# Side-chain changes in a nanobody against a DUF177 domain-containing protein

The starting design was a 126-residue nanobody (VHH) that sat against a DUF177 domain-containing protein from *Bombilactobacillus*, mainly by pairing its long CDR3 loop with the target's strands. All structures and binding effects were computed rather than measured.

Target sequence: MLVYTTAQLEKYRKHPLTIQQTLNLEKDLQQRDAQIIAVKPVTVNGTLGWEKGLIYSQLSIKTQLTYPSTRSFEPVVLPINIDVQEFYSSDLNTNNDTDSQPEELIIPLENEQLDLQSVIEDNILLSIPSQVLTTEEQAKGTMPSGKEWTVISEDQYQKNRKQAGNSQWDKLKELLPPDDE

Starting nanobody sequence: EVQLLESGGGLVQPGGSLRLSCAASGFLFSFFAMSWVRQAPGKGPEWVSGISASGGSTYYADSVQGRFTISRDNSKNTLYLQMNSLRAEDTAVYYCARANIFISVGPYKIVVLESRGQGTLVTVSS

Structure prediction before any mutation:
């Protein structure tokens, strides 16, 4: 379904595979983060293909996630929009490889397979902020400007992405401005 | 090897306009989102604007919204920043940077940046 072998992807070397799907990931995401109250259907648009010997994905991921306020535990509705691009290779040897293409962060594929559903879930989970506040709580407290963009390095994001689905989210969430309580 | 070469900076009077260019090579330009970052003398870097890989989505810091326009030409591997209604506080070295990810979650916004060029100086002075 959304798991592709490298052999299956060979047919898209000249004509990328277009992804346009709606996925029901609520149960899967709740299993990975039990604090998630609800997840609306996840809309995914993008492409999979090959470029210069690497497999790539270019995805637009949209959903709405309901998560408890870190202050009051009241449900908070978080609209999520993610634009993400990743590159993959099955030839990386994780035992003794360096990341030999420093400007191209290449994700090693397990078992010659690209699991696109895992890619989508990982990026959604990485997007959840460390501080979640209701609109009323935001108005009463110190809040980072919603118009200010937080900058993180690609290397740091991709390291955390490989570990998404466990409690290894702290580095990405620490880059978001904290709210004082 | 990623190479990003900014150009188009110079001295301009307040209210004037400049167009910055960034020539990219050494990577798959059309596959990456791009950003402009600036650094005023004696201050830390400030993110200015971003654009998706296709050019279909654009993003701006509040300080430049409505005055600056980011664009790209993927056939020429070139990123642009049109700067209008320039002010003294726009004086900075402007860098283009490769970006991969834009995330918006409620009020929270994140951009993930990699690699930048050497910059082009913009001076806004009477």
């Amino acid at each position: 379904m959304l798991v592709y072998t490298t052999a299956q992807l060979e047919k898209y070397r000249k004509h990328p595979l277009t992804i346009q799907q709606t996925l029901n990931l609520e149960k899967d995401l709740q299993q990975r983060d039990a604090q998630i109250i609800a997840v609306k259907p996840v809309t995914v648009n993008g492409t999979l293909g090959w470029e210069k010997g690497l497999i790539y994905s270019q995805l637009s991921i949209k959903t709405q996630l309901t998560y408890p306020s870190t202050r009051s535990f009241e449900p908070v509705v978080l609209p999520i929009n993610i634009d993400v691009q990743e590159f993959y290779s099955s030839d990386l040897n994780t035992n003794n490889d360096t990341d030999s293409q420093p400007e191209e962060l290449i994700i090693p594929l397990e078992n010659e397979q690209l699991d696109l559903q895992s890619v989508i879930e990982d990026n959604i989970l990485l997007s959840i902020p460390s501080q979640v506040l209701t609109t009323e709580e935001q108005a009463k407290g110190t809040m980072p400007s919603g118009k200010e963009w937080t900058v993180i390095s690609e290397d740091q994001y991709q390291k955390n992405r490989k570990q998404a689905g466990n409690s290894q989210w702290d580095k990405l969430k620490e880059l978001l401005p904290p709210d004082d309580e | 090897e990623v190479q990003l070469l900014e150009s188009g900076g110079g001295l301009v009077q307040p209210g004037g306009s400049l167009r910055l260019s960034c020539a990219a090579s050494g990577f798959l330009f059309s596959f990456f989102a791009m950003s402009w970052v600036r650094q005023a003398p004696g201050k830390g870097p400030e993110w200015v604007s971003g654009i998706s890989a296709s050019g279909g989505s654009t993003y701006y810091a509040d300080s430049v919204q409505g005055r600056f326009t980011i664009s790209r030409d993927n056939s020429k591997n070139t990123l642009y920043l049109q700067m209008n209604s320039l002010r003294a506080e726009d004086t900075a070295v402007y860098y283009c940077a490769r970006a991969n990810i834009f995330i918006s979650v409620g009020p929270y916004k994140i951009v993930v940046l990699e690699s930048r060029g050497q910059g082009t100086l913009v001076t806004v002075s009477s």

Numbering runs sequentially along each chain, without an antibody scheme. One side of CDR3 made backbone hydrogen bonds with target Pro79, Asn81 and Asp83, and the other with target Thr150, Ile152 and Glu154. Its hydrophobic side chains covered these strands and target Tyr157. CDR1 rested against target Glu51, Tyr56 and Phe87, while binder Trp47 and Tyr59 met target Trp149.

## 1. Leucine 113 to asparagine

Changing leucine 113 to asparagine was predicted to be highly unfavorable for binding relative to the start. Binder Leu113 had packed against target Val151, its backbone bonded to target Ile152 and Glu154. The variant could not be placed reliably, but a polar amide probably suited the valine surface poorly.

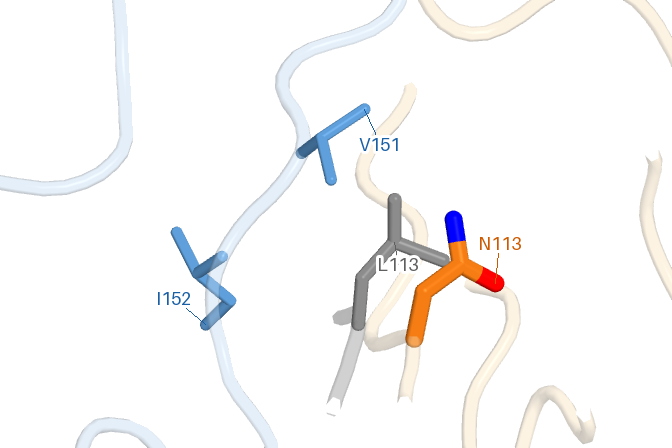
Leucine 113 to asparagine, with the old side chain gray, the new one orange, and target Val151 and Ile152 blue. Here and below, any dashes link polar atoms that lie close in one sampled model; the discussion ignores those that don't recur across predictions.

## 2. Proline 107 to glutamine

The variant changing proline 107 to glutamine fell far short of the running best in predicted binding. Binder Pro107 had only grazed target Gln138, and no dependable pose emerged without it. Proline restricts the backbone, so it may have shaped the turn in CDR3.

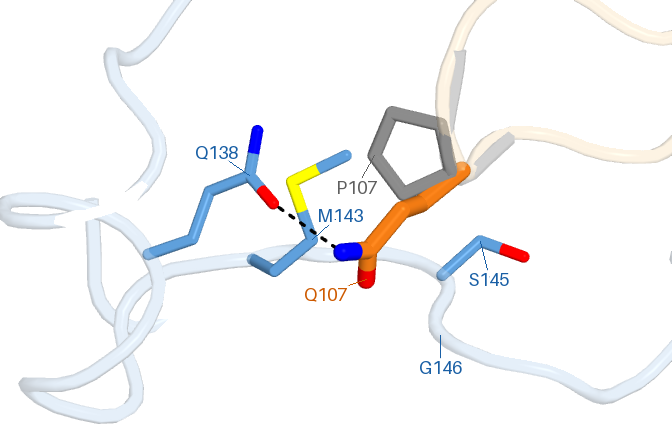
Proline 107 to glutamine, near target Gln138 and Met143.

## 3. Phenylalanine 31 to isoleucine

Changing phenylalanine 31 to isoleucine rendered the nanobody a much more potent binder in the prediction, and this variant became the running best. In CDR1, Phe31 had contacted target Glu51, Tyr56 and Phe87, with a backbone hydrogen bond to target Gln85. Ile31 instead packed against target Tyr56, Gln58 and Gln85. Binder Leu28, Phe32 and Ala53 gained contacts with target Tyr56, Gln85 and Gln58, respectively, suggesting that the smaller side chain let neighboring residues settle onto the strands.

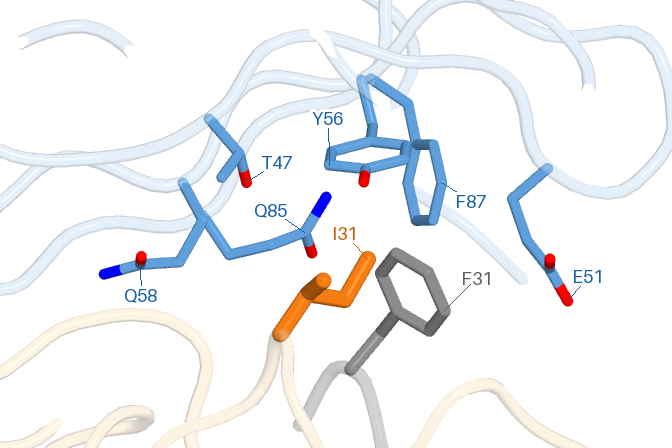
Phenylalanine 31 to isoleucine, among target Glu51, Tyr56, Gln58, Gln85 and Phe87.

## 4. Phenylalanine 102 to tyrosine and serine 104 to tyrosine

Computed affinity after changing phenylalanine 102 to tyrosine and serine 104 to tyrosine stood far below that of the running best. Binder Phe102 had paired with target Asp83 and lain against target Trp149, while binder Ser104 paired with target Asn81. Added bulk may have disturbed this strand pairing, but the variant's placement was uncertain and neither change was tried alone.

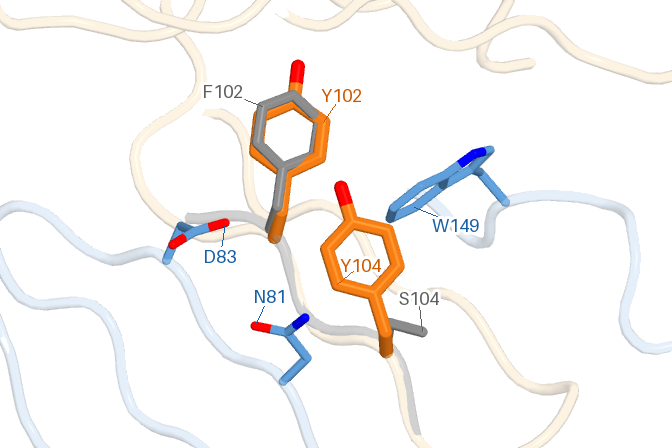
Phenylalanine 102 and serine 104 each changed to tyrosine, beside target Asn81, Asp83 and Trp149.

## 5. Isoleucine 101 to glutamine and lysine 109 to serine

Changing isoleucine 101 to glutamine and lysine 109 to serine gave a variant predicted to bind more loosely than the running best. Binder Gln101 still contacted target Val84 and Tyr157, adding a hydrogen bond to the latter. Binder Ser109 exchanged packing against target Glu148 for a backbone bond. Burying a polar amide may have cost more than the new bonds returned, although the two changes were not separated.

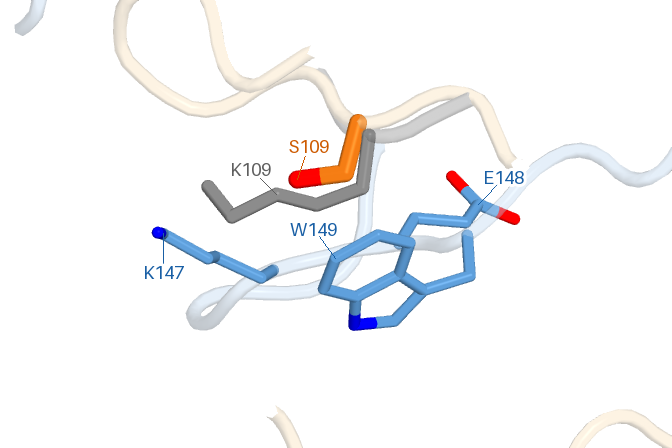
Lysine 109 to serine, beside target Lys147, Glu148 and Trp149.

## 6. Phenylalanine 32 to aspartate

If tested, changing phenylalanine 32 to aspartate would be expected to leave the design far behind the running best. Binder Phe32 had rested against target Gln85 and Phe87. The variant had no convincing pose, plausibly because a short, charged side chain could not replace that aromatic packing.

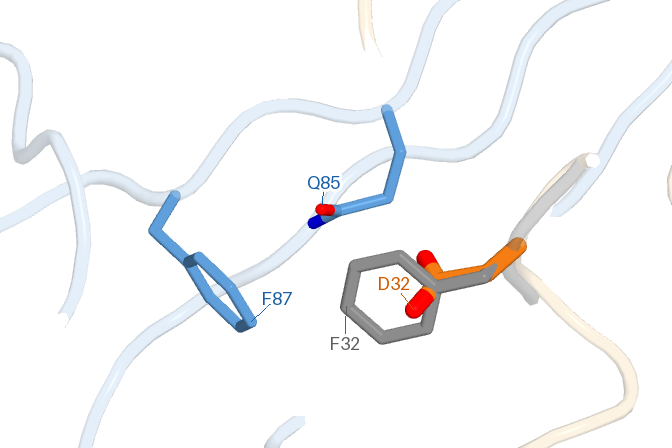
Phenylalanine 32 to aspartate, laid onto the earlier design's pose beside target Gln85 and Phe87.

## 7. Valine 105 to phenylalanine

Changing valine 105 to phenylalanine was computed to be strongly unfavorable for binding. Binder Val105 had sat among target Leu78, Ile80, Ser127 and Pro129, and the ring kept these contacts while also reaching target Ile128. The contacts did not explain the loss, though the site may suit a compact side chain.

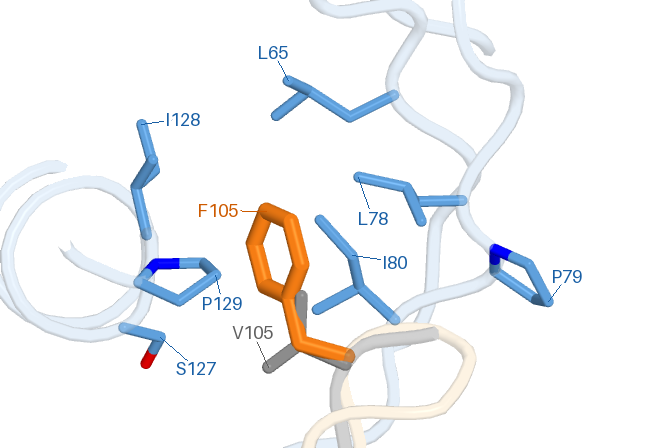
Valine 105 to phenylalanine, among target Leu78, Ile80, Ser127, Ile128 and Pro129.

## 8. Isoleucine 31 to phenylalanine and lysine 109 to glycine

The variant changing isoleucine 31 to phenylalanine and lysine 109 to glycine greatly underperformed the running best in modelled binding. Binder position 31 lost target Gln58, and binder Leu28 lost target Tyr56. Binder Gly109 made backbone bonds with target Glu148 and Thr150 but gave up lysine's packing against target Glu148 and Trp149. Given variant 3, the restored phenylalanine was the likelier cause.

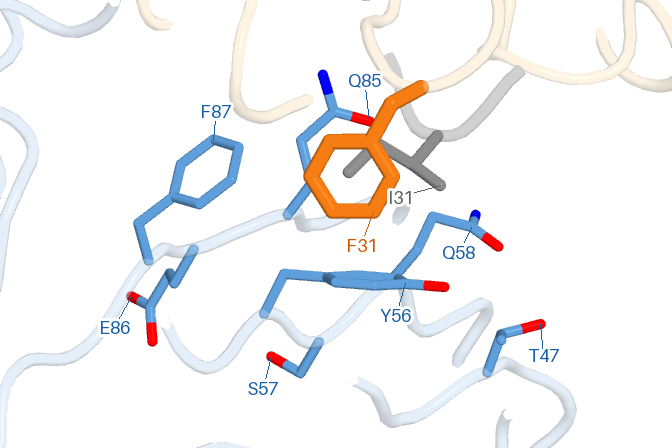
Isoleucine 31 to phenylalanine, among target Tyr56, Gln58, Gln85 and Phe87.

## 9. Isoleucine 110 to threonine

Changing isoleucine 110 to threonine was predicted to render the binder less potent than the running best. Binder Ile110 had only brushed target Trp149 and Thr150, whereas threonine packed against target Ile152. Elsewhere, binder Ile31 traded target Gln58 for Phe87. These mixed shifts offered no clear explanation.

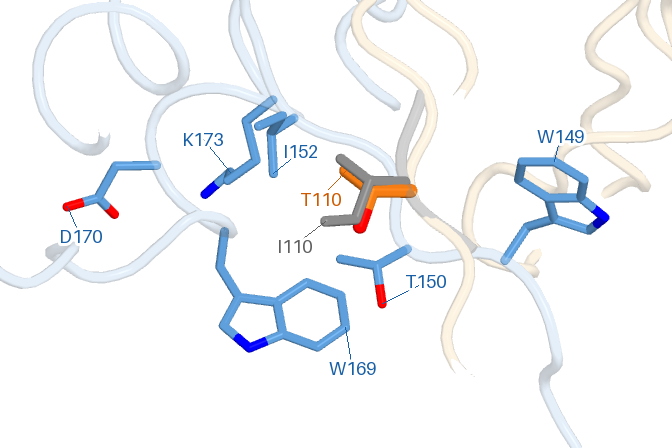
Isoleucine 110 to threonine, near target Trp149, Thr150 and Ile152.

## 10. Serine 104 to arginine

Predicted affinity after changing serine 104 to arginine stood far below that of the running best. Binder Ser104 had paired with the backbone of target Asn81, and the variant could not be positioned with confidence. Together with variant 4, this suggested little room for a large side chain here.

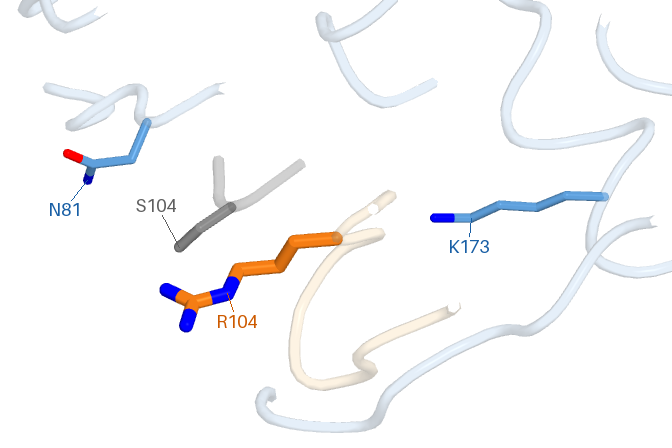
Serine 104 to arginine, laid onto the earlier design's pose near target Asn81 and Lys173.

## 11. Lysine 109 to asparagine

Changing lysine 109 to asparagine left computed binding probably indistinguishable from that of the running best, and the change was not kept. Binder Asn109 retained the contact with target Trp149 and the backbone bond to target Thr150. It also touched target Lys147 and hydrogen-bonded to the backbone of target Glu148. Lysine's charge thus appeared dispensable.

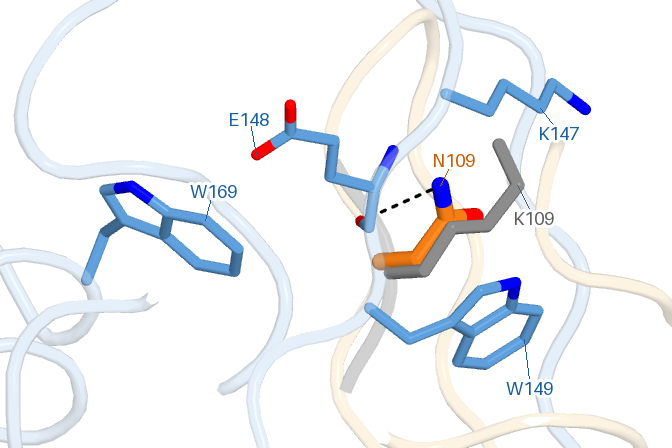
Lysine 109 to asparagine, beside target Lys147, Glu148 and Trp149.

## 12. Asparagine 100 to arginine

If tested, changing asparagine 100 to arginine would be expected to put the design ahead of the running best, and the change was carried forward. Binder Asn100 had hydrogen-bonded to target Glu154 and paired with the backbone of target Gln85. Arginine kept the pairing, engaged Gln85 further and formed a salt bridge with Glu154. A long, positive side chain apparently suited this site, despite the like charge of target Arg161 nearby.

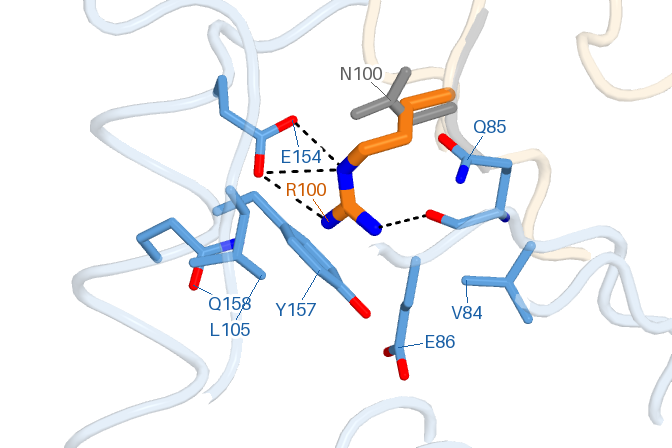
Asparagine 100 to arginine, among target Gln85, Glu86, Glu154 and Tyr157.

## 13. Alanine 33 to proline and lysine 109 to glycine

Changing alanine 33 to proline and lysine 109 to glycine was predicted to be favorable for binding, and both changes entered the running best. Binder Ala33 had made no stable contact, and proline only skimmed target Asp83 and Gln85. Binder Gly109 lost packing against target Trp149 but added a backbone bond to target Glu148.

Elsewhere, binder Ser52 and Ser57 reached target Asp83 and Lys62, respectively, and binder Arg100 gained a salt bridge with target Glu86. The loops may have settled differently, though neither change could be credited alone.

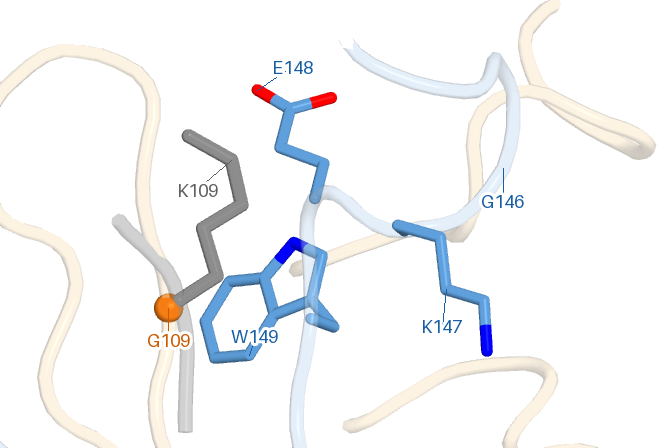
Lysine 109 to glycine, beside target Lys147, Glu148 and Trp149.

## 14. Arginine 100 to aspartate and valine 112 to methionine

The variant changing arginine 100 to aspartate and valine 112 to methionine trailed the running best by a wide margin in predicted binding. Binder Asp100 made no lasting contact, forfeiting the bonds to target Gln85 and the salt bridges with target Glu86 and Glu154. Binder Met112 kept valine's partners, target Ile152, Glu154 and Tyr157. A negative charge near the glutamates was the likelier problem, although methionine could have contributed.

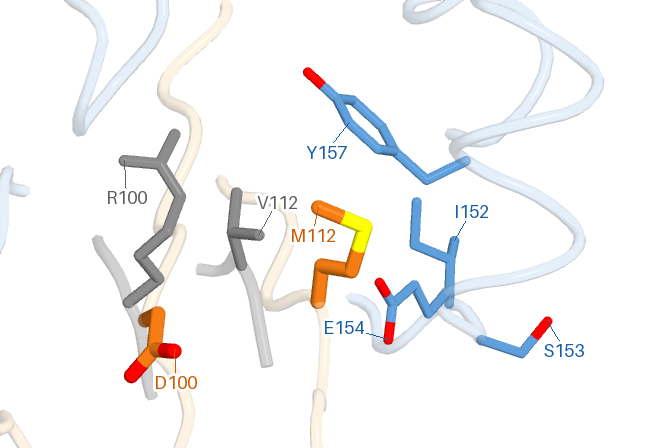
Arginine 100 to aspartate and valine 112 to methionine, with the old binder laid onto the new pose near target Ile152, Glu154 and Tyr157.

## 15. Isoleucine 103 to proline

Changing isoleucine 103 to proline rendered the modelled binder far less potent. Binder Ile103 had packed against target Ile82, Ser127 and Tyr157, whereas proline met target Asn81 and Trp149. Binder Arg100 also lost its backbone pairing with target Gln85 and its salt bridge with target Glu86. Proline fits strands poorly and probably shifted this stretch of CDR3.

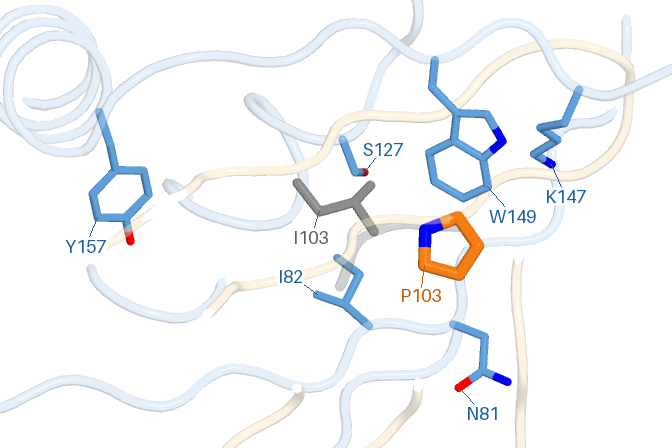
Isoleucine 103 to proline, among target Asn81, Ile82, Ser127, Trp149 and Tyr157.

## 16. Isoleucine 110 to methionine

Computed affinity after changing isoleucine 110 to methionine stood about level with that of the running best, which was retained. Binder Met110 kept the contact with target Ile152 and reached target Tyr157, while binder Ile103 lost that tyrosine. The gain and loss may have cancelled.

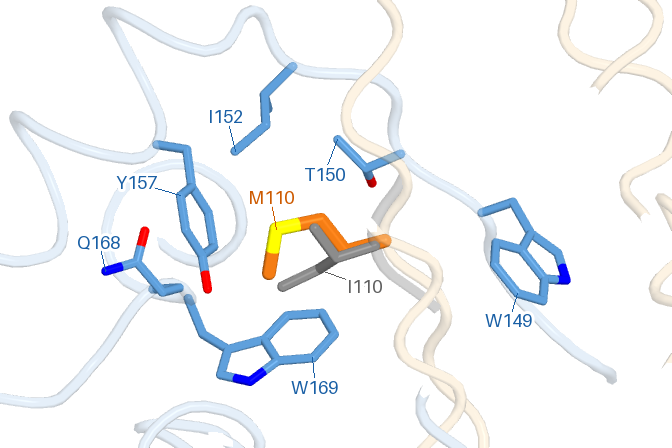
Isoleucine 110 to methionine, near target Ile152 and Tyr157.

## 17. Arginine 100 to lysine

Changing arginine 100 to lysine gave a variant predicted to bind about as tightly as the running best, and it was not adopted. Binder Lys100 kept the hydrogen bonds to target Gln85 and leaned on target Tyr157, but lacked the salt bridges with target Glu86 and Glu154. Length and positive charge may therefore have mattered more than those particular bridges.

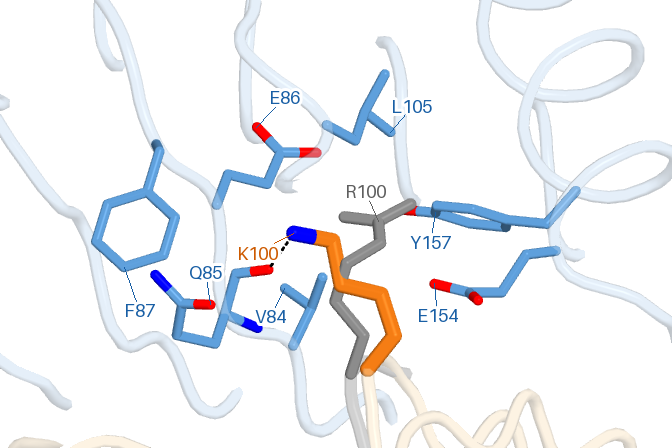
Arginine 100 to lysine, among target Gln85, Glu86, Glu154 and Tyr157.

## The final design and what the target favors

Variant 13 was the overall best, with predicted binding far better than that of the start. It carried phenylalanine 31 to isoleucine, alanine 33 to proline, asparagine 100 to arginine and lysine 109 to glycine.

Final nanobody sequence: EVQLLESGGGLVQPGGSLRLSCAASGFLFSIFPMSWVRQAPGKGPEWVSGISASGGSTYYADSVQGRFTISRDNSKNTLYLQMNSLRAEDTAVYYCARARIFISVGPYGIVVLESRGQGTLVTVSS

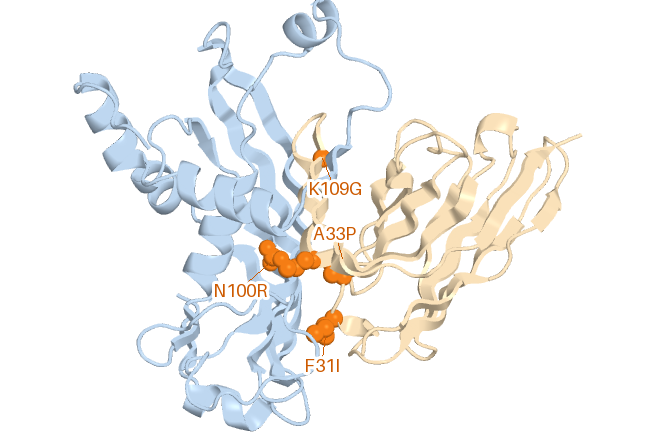
The final complex, with the target pale blue, the binder pale orange and side chains differing from the start as orange spheres.

The predictions favored a CDR3 that paired its backbone with target residues 79–85 and 148–152. Along that loop they favored hydrophobic Ile101, Ile103 and Leu113, compact Ser104 and Val105, Pro107 at the turn, and arginine or lysine at 100. Binder position 110 accepted isoleucine or methionine, while 109 appeared to work mainly through its backbone. In CDR1, the preferred pairing was aliphatic Ile31 with aromatic Phe32, and Pro33 was supported only together with Gly109 in CDR3.

The predictions disfavored bulk at binder positions 104 and 105, proline at 103, phenylalanine at 31 and the polar replacements tried at 32, 110 and 113. Aspartate at 100 and glutamine at 101 also seemed best avoided, although each was seen only alongside another change.